The target was a PIN domain-containing protein from Sulfolobaceae.

Target sequence: MRKYILDANIIFQFFSGSPNVKKYLLNNDEKFVNAVNLSEFAYHYARKFGLRASSVKLNYLLTFINLVEIDKTLAEIASKIRLKYNLSLDDSFLIATAEVIEGIVVASDHELAERTAKDYNVEFIL

Starting minibinder sequence: SALKNKIRRFVRAGLESEADTEDNIPYLINFVRRRYPQVNEKKLRRALREIYKKGNALLAAGETPLSEIVELMATGIYDAALELAGQ

A model of the two together, with the target as the first chain:
């Protein structure tokens, strides 16, 4: 029933074996990632483990999470969020995705959670 | 079928990713029970563990092509789901 919005760091922690993140991802709730945050994950994973390993992880990931593609509506919402909260590009698209999907952001970034949690559903995990 | 195709894609991608068997099982239970809510979760989990044990053994032996292992596993999982669903 719940819809969770994931960023690159949460996905990285999942593949690194974090028990807290695995609890979130191994349940029956729906999981979403936008293309900007997915690209950020793929970039960081490839830097550490190589392009082939990154591609293999992307293919696996997308068999059980939902990709949110970037359209004009999402871009405009992200722009407004970026102005309002003074966020990075990646974080603005993360919050914008939560608005469009009506989902809950899974956050490991303390500053993002503090800036946005009064207006958006944000669950902070370590 | 749509369910069998989803199982096949998931199994292949998981084996290629070297995903932990125990991480894969909850997703497969969810895929099956979304289509067949009546399926007993504990019985399905047991069947999935046996199928993965056999598939992983074939993979480790190195004598069976990956696509054949994936098809054997996907068929086994799908057949177990149908049997447990009373189909």

All structures and binding effects described here were predicted by computation, and none was measured.

The first mutant changed A to M at position 13, in the binder's first helix, and was a far poorer predicted binder than the starting design. A13 had rested its methyl group against the target's Y60. With methionine there, the binder could not be placed reliably on the target, so there were no new contacts to read. The longer side chain probably needed more room than the space beside the tyrosine offered. The starting design remained the incumbent, meaning the best design so far and the parent of the next mutant.

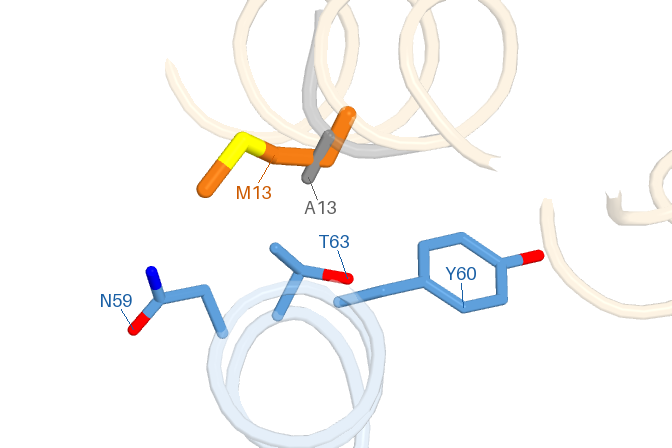
A to M at binder position 13, with the old side chain in gray, the new one in orange and the target's N59, Y60 and T63 in blue. These views use one predicted model apiece and draw its polar contacts as dashes; a bond that most other predictions lack is treated as absent in the text.

Changing R to G at position 34, in the second helix, was predicted to be very harmful. The arginine had hydrogen-bonded to both the backbone and the side chain of the target's N28, and the mutant gave no dependable model of the complex. Glycine has no side chain to reach that loop and also tends to loosen a helix, so either effect could have contributed.

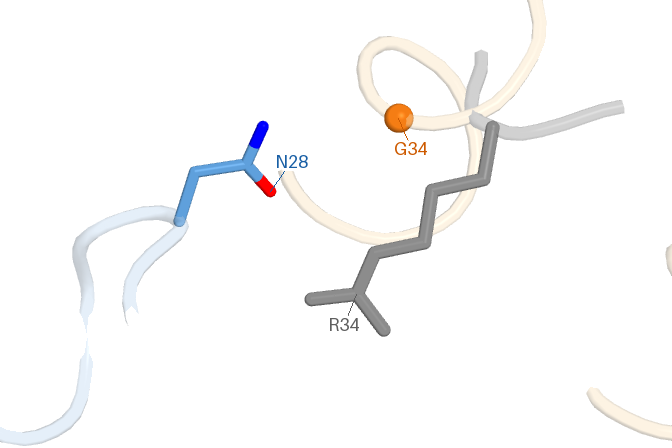
R to G at binder position 34, beside the target's N28.

The replacement of F to E at position 10, in the first helix, gave a much poorer predicted binder. F10 had lain against the target's Y60, T63 and F64, a largely nonpolar patch on a helix. How the glutamate mutant would sit was left uncertain. A likely explanation was the loss of aromatic packing, together with the cost of pulling a charged group out of water onto that patch.

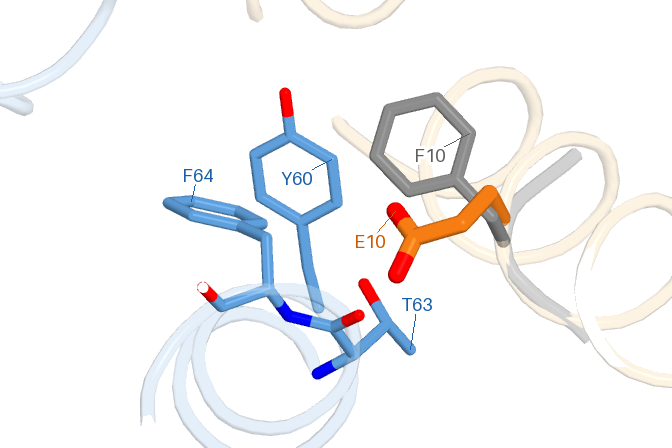
F to E at binder position 10, with the mutant laid onto the earlier design's pose and the target's Y60, T63 and F64 drawn.

A mutant with F to D at position 31, in the second helix, was also a far poorer predicted binder. F31 had only grazed the target's T63 and F64, yet no trustworthy bound arrangement emerged with aspartate in its place. Such light contacts did not explain so large a loss. The ring may have supported the binder's own fold, or a charge may have been unwelcome so near the target's F64.

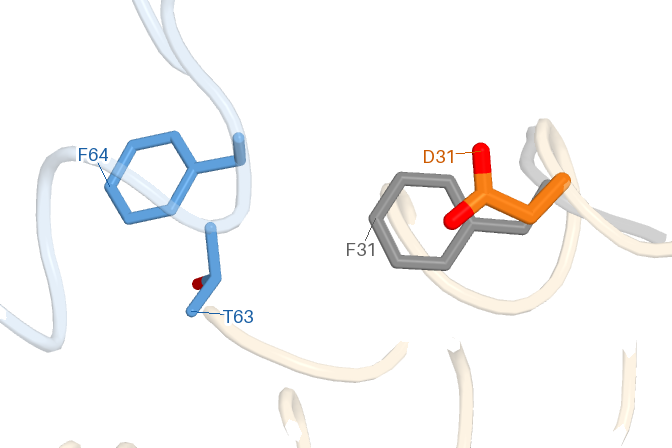
F to D at binder position 31, near the target's T63 and F64.

Changing D to N at position 23, early in the second helix, was predicted to be harmless, leaving the mutant about level with the incumbent. D23 had formed a salt bridge with the target's K22 and leaned on its L26. Asparagine, similar in shape but neutral, kept the L26 contact and gave up the salt bridge, which suggested that the negative charge was dispensable. The replacement was not carried forward.

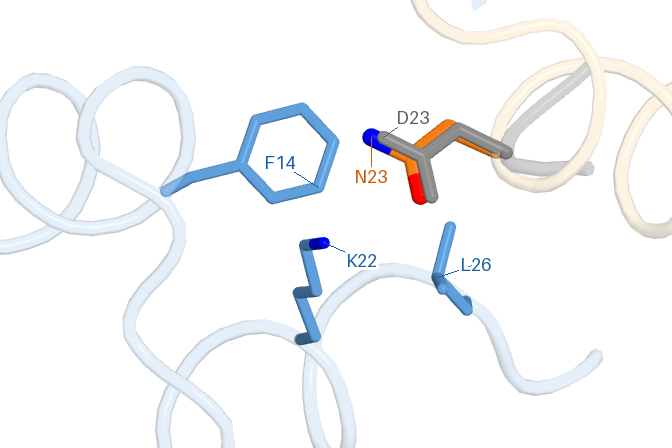
D to N at binder position 23, with the target's F14, K22 and L26.

The next mutant, S to A at position 17 in the first helix, was a far better predicted binder. Serine had touched the target's Y60 and hydrogen-bonded to its K57 through both backbone and side chain. Alanine kept the backbone bond and the Y60 contact, losing only the bond made by the hydroxyl. A hydrogen bond does not always repay the cost of stripping water from a polar group, and alanine also favors a helix more than serine does. Either could have accounted for the gain. This mutant became the incumbent.

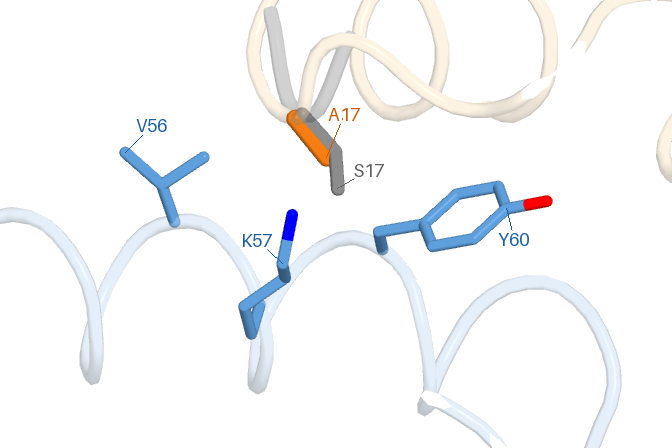
S to A at binder position 17, among the target's V56, K57 and Y60.

On that background, F to H at position 10 was predicted to be harmful. Histidine preserved the phenylalanine's contacts with the target's Y60 and F64, and exchanged the packing against T63 for a hydrogen bond. The new bond apparently did not compensate for a smaller, more polar ring. Like the glutamate mutant, this one pointed to a preference for a hydrophobic side chain here.

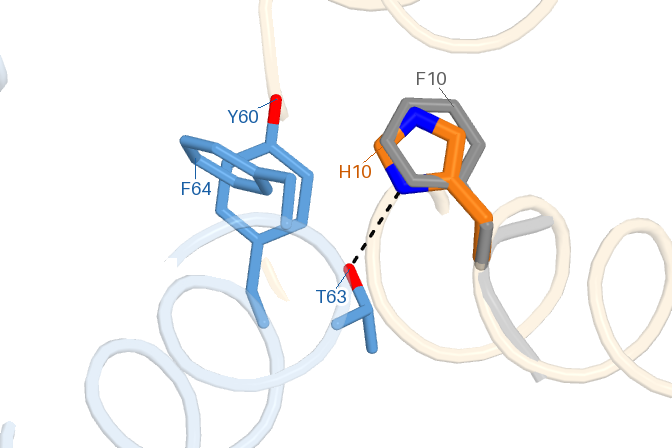
F to H at binder position 10, facing the target's Y60, T63 and F64.

A poorer predicted binder resulted from N to L at position 30, in the second helix. In the incumbent, N30 had both touched the target's N28 and hydrogen-bonded to it. Leucine stayed in contact but could not supply the bond, and the binder's R34 also lost its bond to the N28 backbone. This target loop seemed to need polar partners, for which a hydrocarbon of similar size was no substitute.

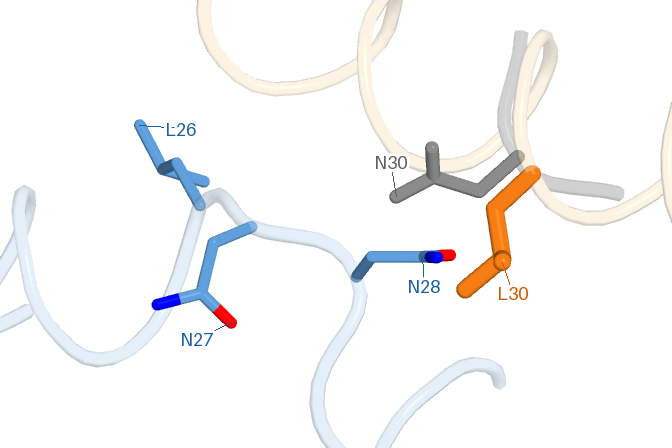
N to L at binder position 30, alongside the target's L26, N27 and N28.

Reversing a charge, D to K at position 23, was predicted to be strongly harmful. Aspartate had sat against the target's K22 and L26 and made a salt bridge with K22, whereas lysine merely brushed the target's F14, L26 and Y60. Since neutral asparagine had been tolerated earlier, the missing salt bridge was unlikely to be the whole cause. Repulsion from K22 and the loss of close packing fitted both results better.

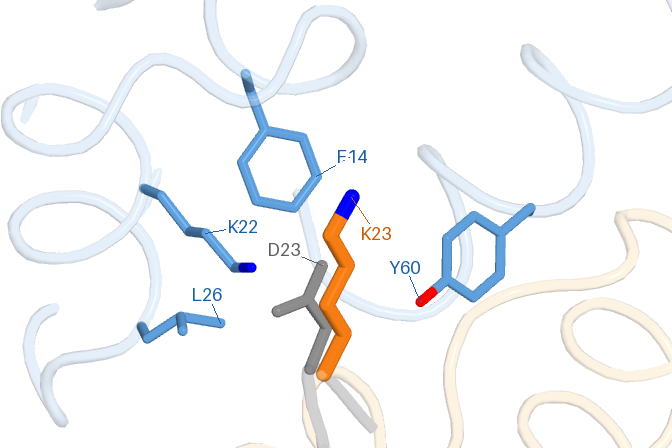
D to K at binder position 23, with the target's F14, K22, L26 and Y60.

The mutant carrying G to Q at position 14, in the first helix, was a much poorer predicted binder. The binder's G14 had made only glancing contact with the target's Y60, and the glutamine version could not be positioned with confidence. A residue with little contact can still matter by leaving space, and this glycine may have let the helix approach its neighbors closely.

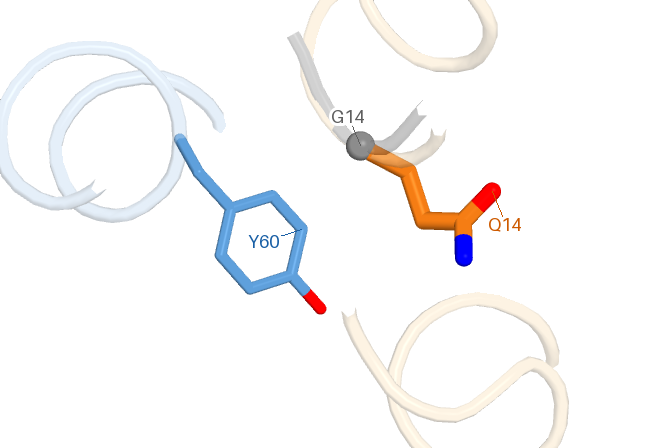
G to Q at binder position 14, next to the target's Y60.

The replacement of P to Q at position 26, in the second helix, was predicted to be helpful. Both the incumbent's proline and the new glutamine scarcely reached the target's L26, so the local contacts did not explain the gain. Elsewhere, the binder's A17 met the target's V56, its N30 bonded to the backbone of the target's L26, and its R34 reached the target's M1. Meanwhile the binder's Y27 lost its packing against the target's L25 and L26, along with its bond to the L25 backbone. Removing a proline may have relaxed the helix and let it settle differently. The new incumbent carried both A17 and Q26.

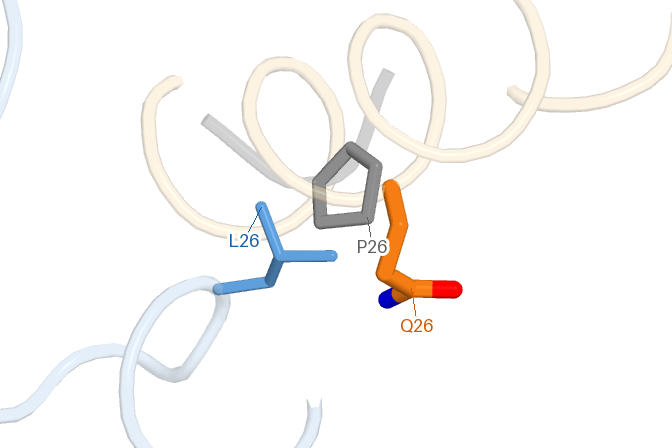
P to Q at binder position 26, near the target's L26.

Changing A to W at position 19, in the loop between the first two helices, made a poorer predicted binder. Alanine had contacted only the target's Y60, while tryptophan spread across the target's F14, F15, K57 and Y60. The broader contact did not account for the decline. Fitting so large a ring may have strained the loop or disturbed the packing around Y60.

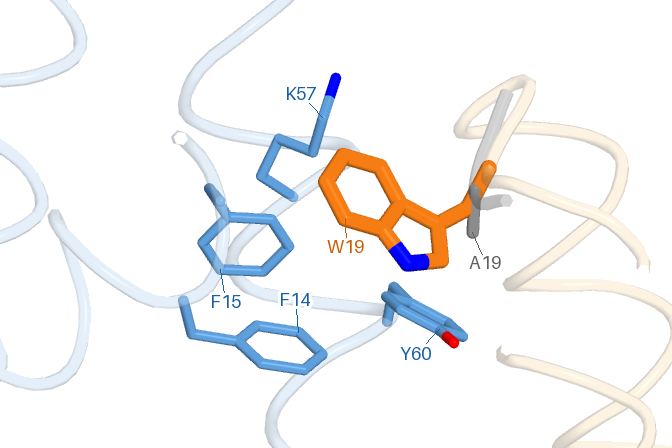
A to W at binder position 19, with the target's F14, F15, K57 and Y60.

Another aromatic replacement, A to Y at position 19, was predicted to be very harmful. Tyrosine kept the contact with the target's Y60 and added its F14 and F15, but the binder's A17 came away from the target's V56. Taken with the tryptophan mutant, this suggested that bulk in the loop gained surface at the expense of the neighboring fit. Alanine stayed.

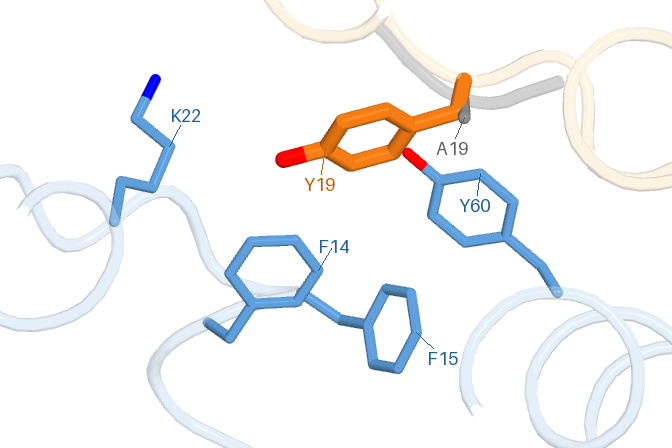
A to Y at binder position 19, with the target's F14, F15, K22 and Y60.

The mutant with A to E at position 17 was a far poorer predicted binder. Alanine had nestled against the target's V56 and Y60, with its backbone hydrogen-bonded to the target's K57. Glutamate touched all of these residues and formed a salt bridge with K57, but the backbone bond disappeared. The charge pair apparently could not make up for the close approach that a small residue allowed.

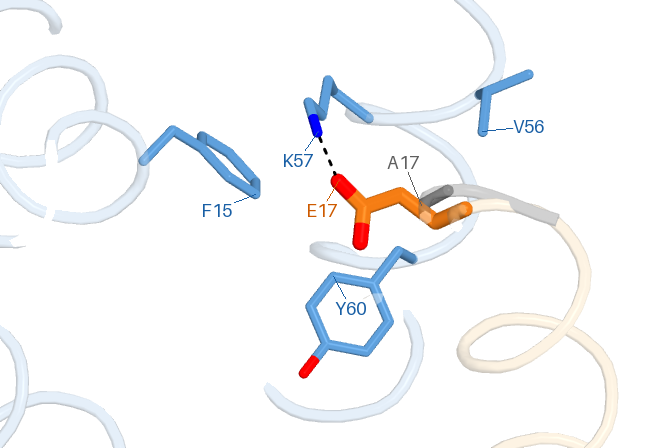
A to E at binder position 17, among the target's F15, V56, K57 and Y60.

A smaller enlargement, A to V at position 17, was likewise predicted to be highly harmful. Valine lay against the target's V56, K57 and Y60, and it too lost the backbone bond to K57. Charged and nonpolar side chains had now given up a bond that serine and alanine both kept, making size the likeliest common cause. Valine's branching next to the backbone also suits a helix poorly.

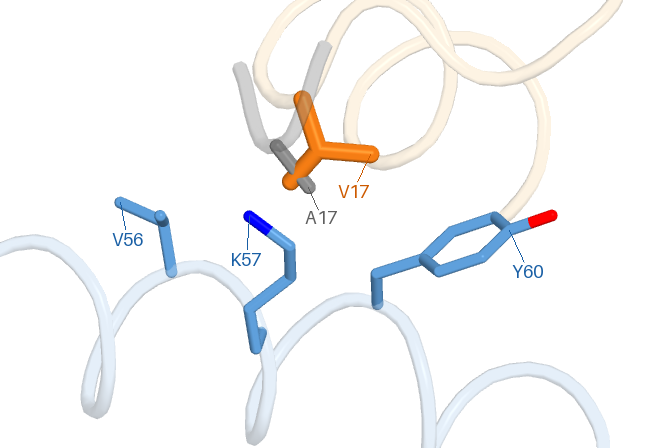
A to V at binder position 17, beside the target's V56, K57 and Y60.

With G to F at position 14, the design was a much poorer predicted binder than the incumbent. Despite its size, phenylalanine only skimmed the target's Y60, as glycine had. The binder's R34 gained a bond to the backbone of the target's N28, but its N24 lost the hydrogen bond to the target's Y60. As with glutamine, the added bulk plausibly displaced its surroundings without offering useful packing.

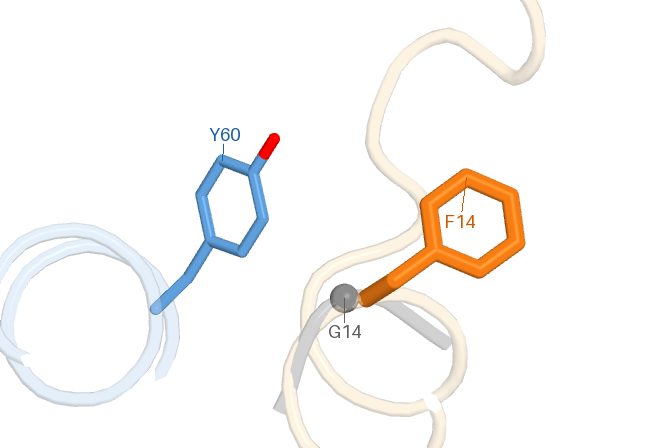
G to F at binder position 14, shown with the target's Y60.

Changing Y to I at position 27, in the second helix, was predicted to be very helpful. In the incumbent, tyrosine had rested only on the target's F64, whereas isoleucine spanned the target's L26 and F64. Nearby, the binder's Q26 closed onto the target's L26, its N30 bonded to the backbone of the target's N27, and its F31 settled against the target's F64. A compact hydrophobic side chain probably let the whole helix seat more snugly. This mutant became the incumbent.

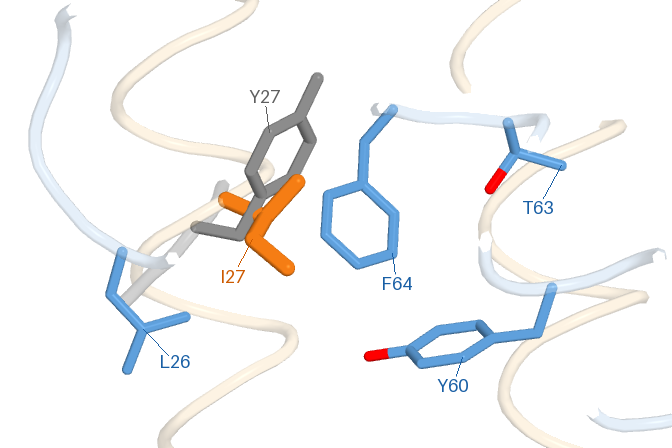
Y to I at binder position 27, with the target's L26, Y60, T63 and F64.

The best design overall combined S to A at position 17, P to Q at position 26 and Y to I at position 27. It was a far better predicted binder than the starting design, and its interface was modelled with confidence.

Final sequence: SALKNKIRRFVRAGLEAEADTEDNIQILINFVRRRYPQVNEKKLRRALREIYKKGNALLAAGETPLSEIVELMATGIYDAALELAGQ

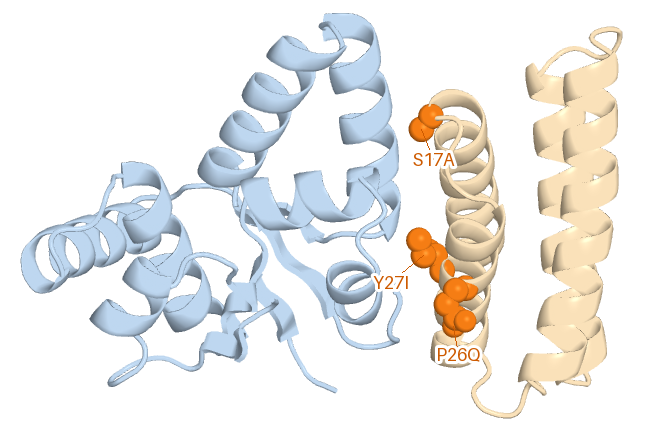
The whole final complex, with the target in pale blue, the binder in pale orange and the side chains that differ from the start as orange spheres.

The predictions favored a close, mostly hydrophobic fit around the target's Y60 and F64. On the binder, this meant a nonpolar aromatic ring at position 10, a compact aliphatic side chain at position 27 that also reached the target's L26, and phenylalanine retained at position 31. Small residues did best at binder positions 13, 14, 17 and 19, around the target's Y60, with glycine at 14 and alanine at the others. In the best design, the binder's A17 kept its backbone bond to the target's K57. The binder's N24 also bonded to Y60, although no mutant tested that position.

At the target's loop from N27 to D29, the predictions favored hydrogen-bonding side chains, supplied by the binder's N30 and R34. Binder position 23, facing the target's K22, accepted aspartate or asparagine, and position 26 did better with glutamine than with proline. The choices to avoid were polar residues at position 10, an acid at 31, a positive charge at 23, the loss of hydrogen-bonding groups at 30 or 34, and extra bulk at the small positions around the target's Y60, even when that bulk added contacts.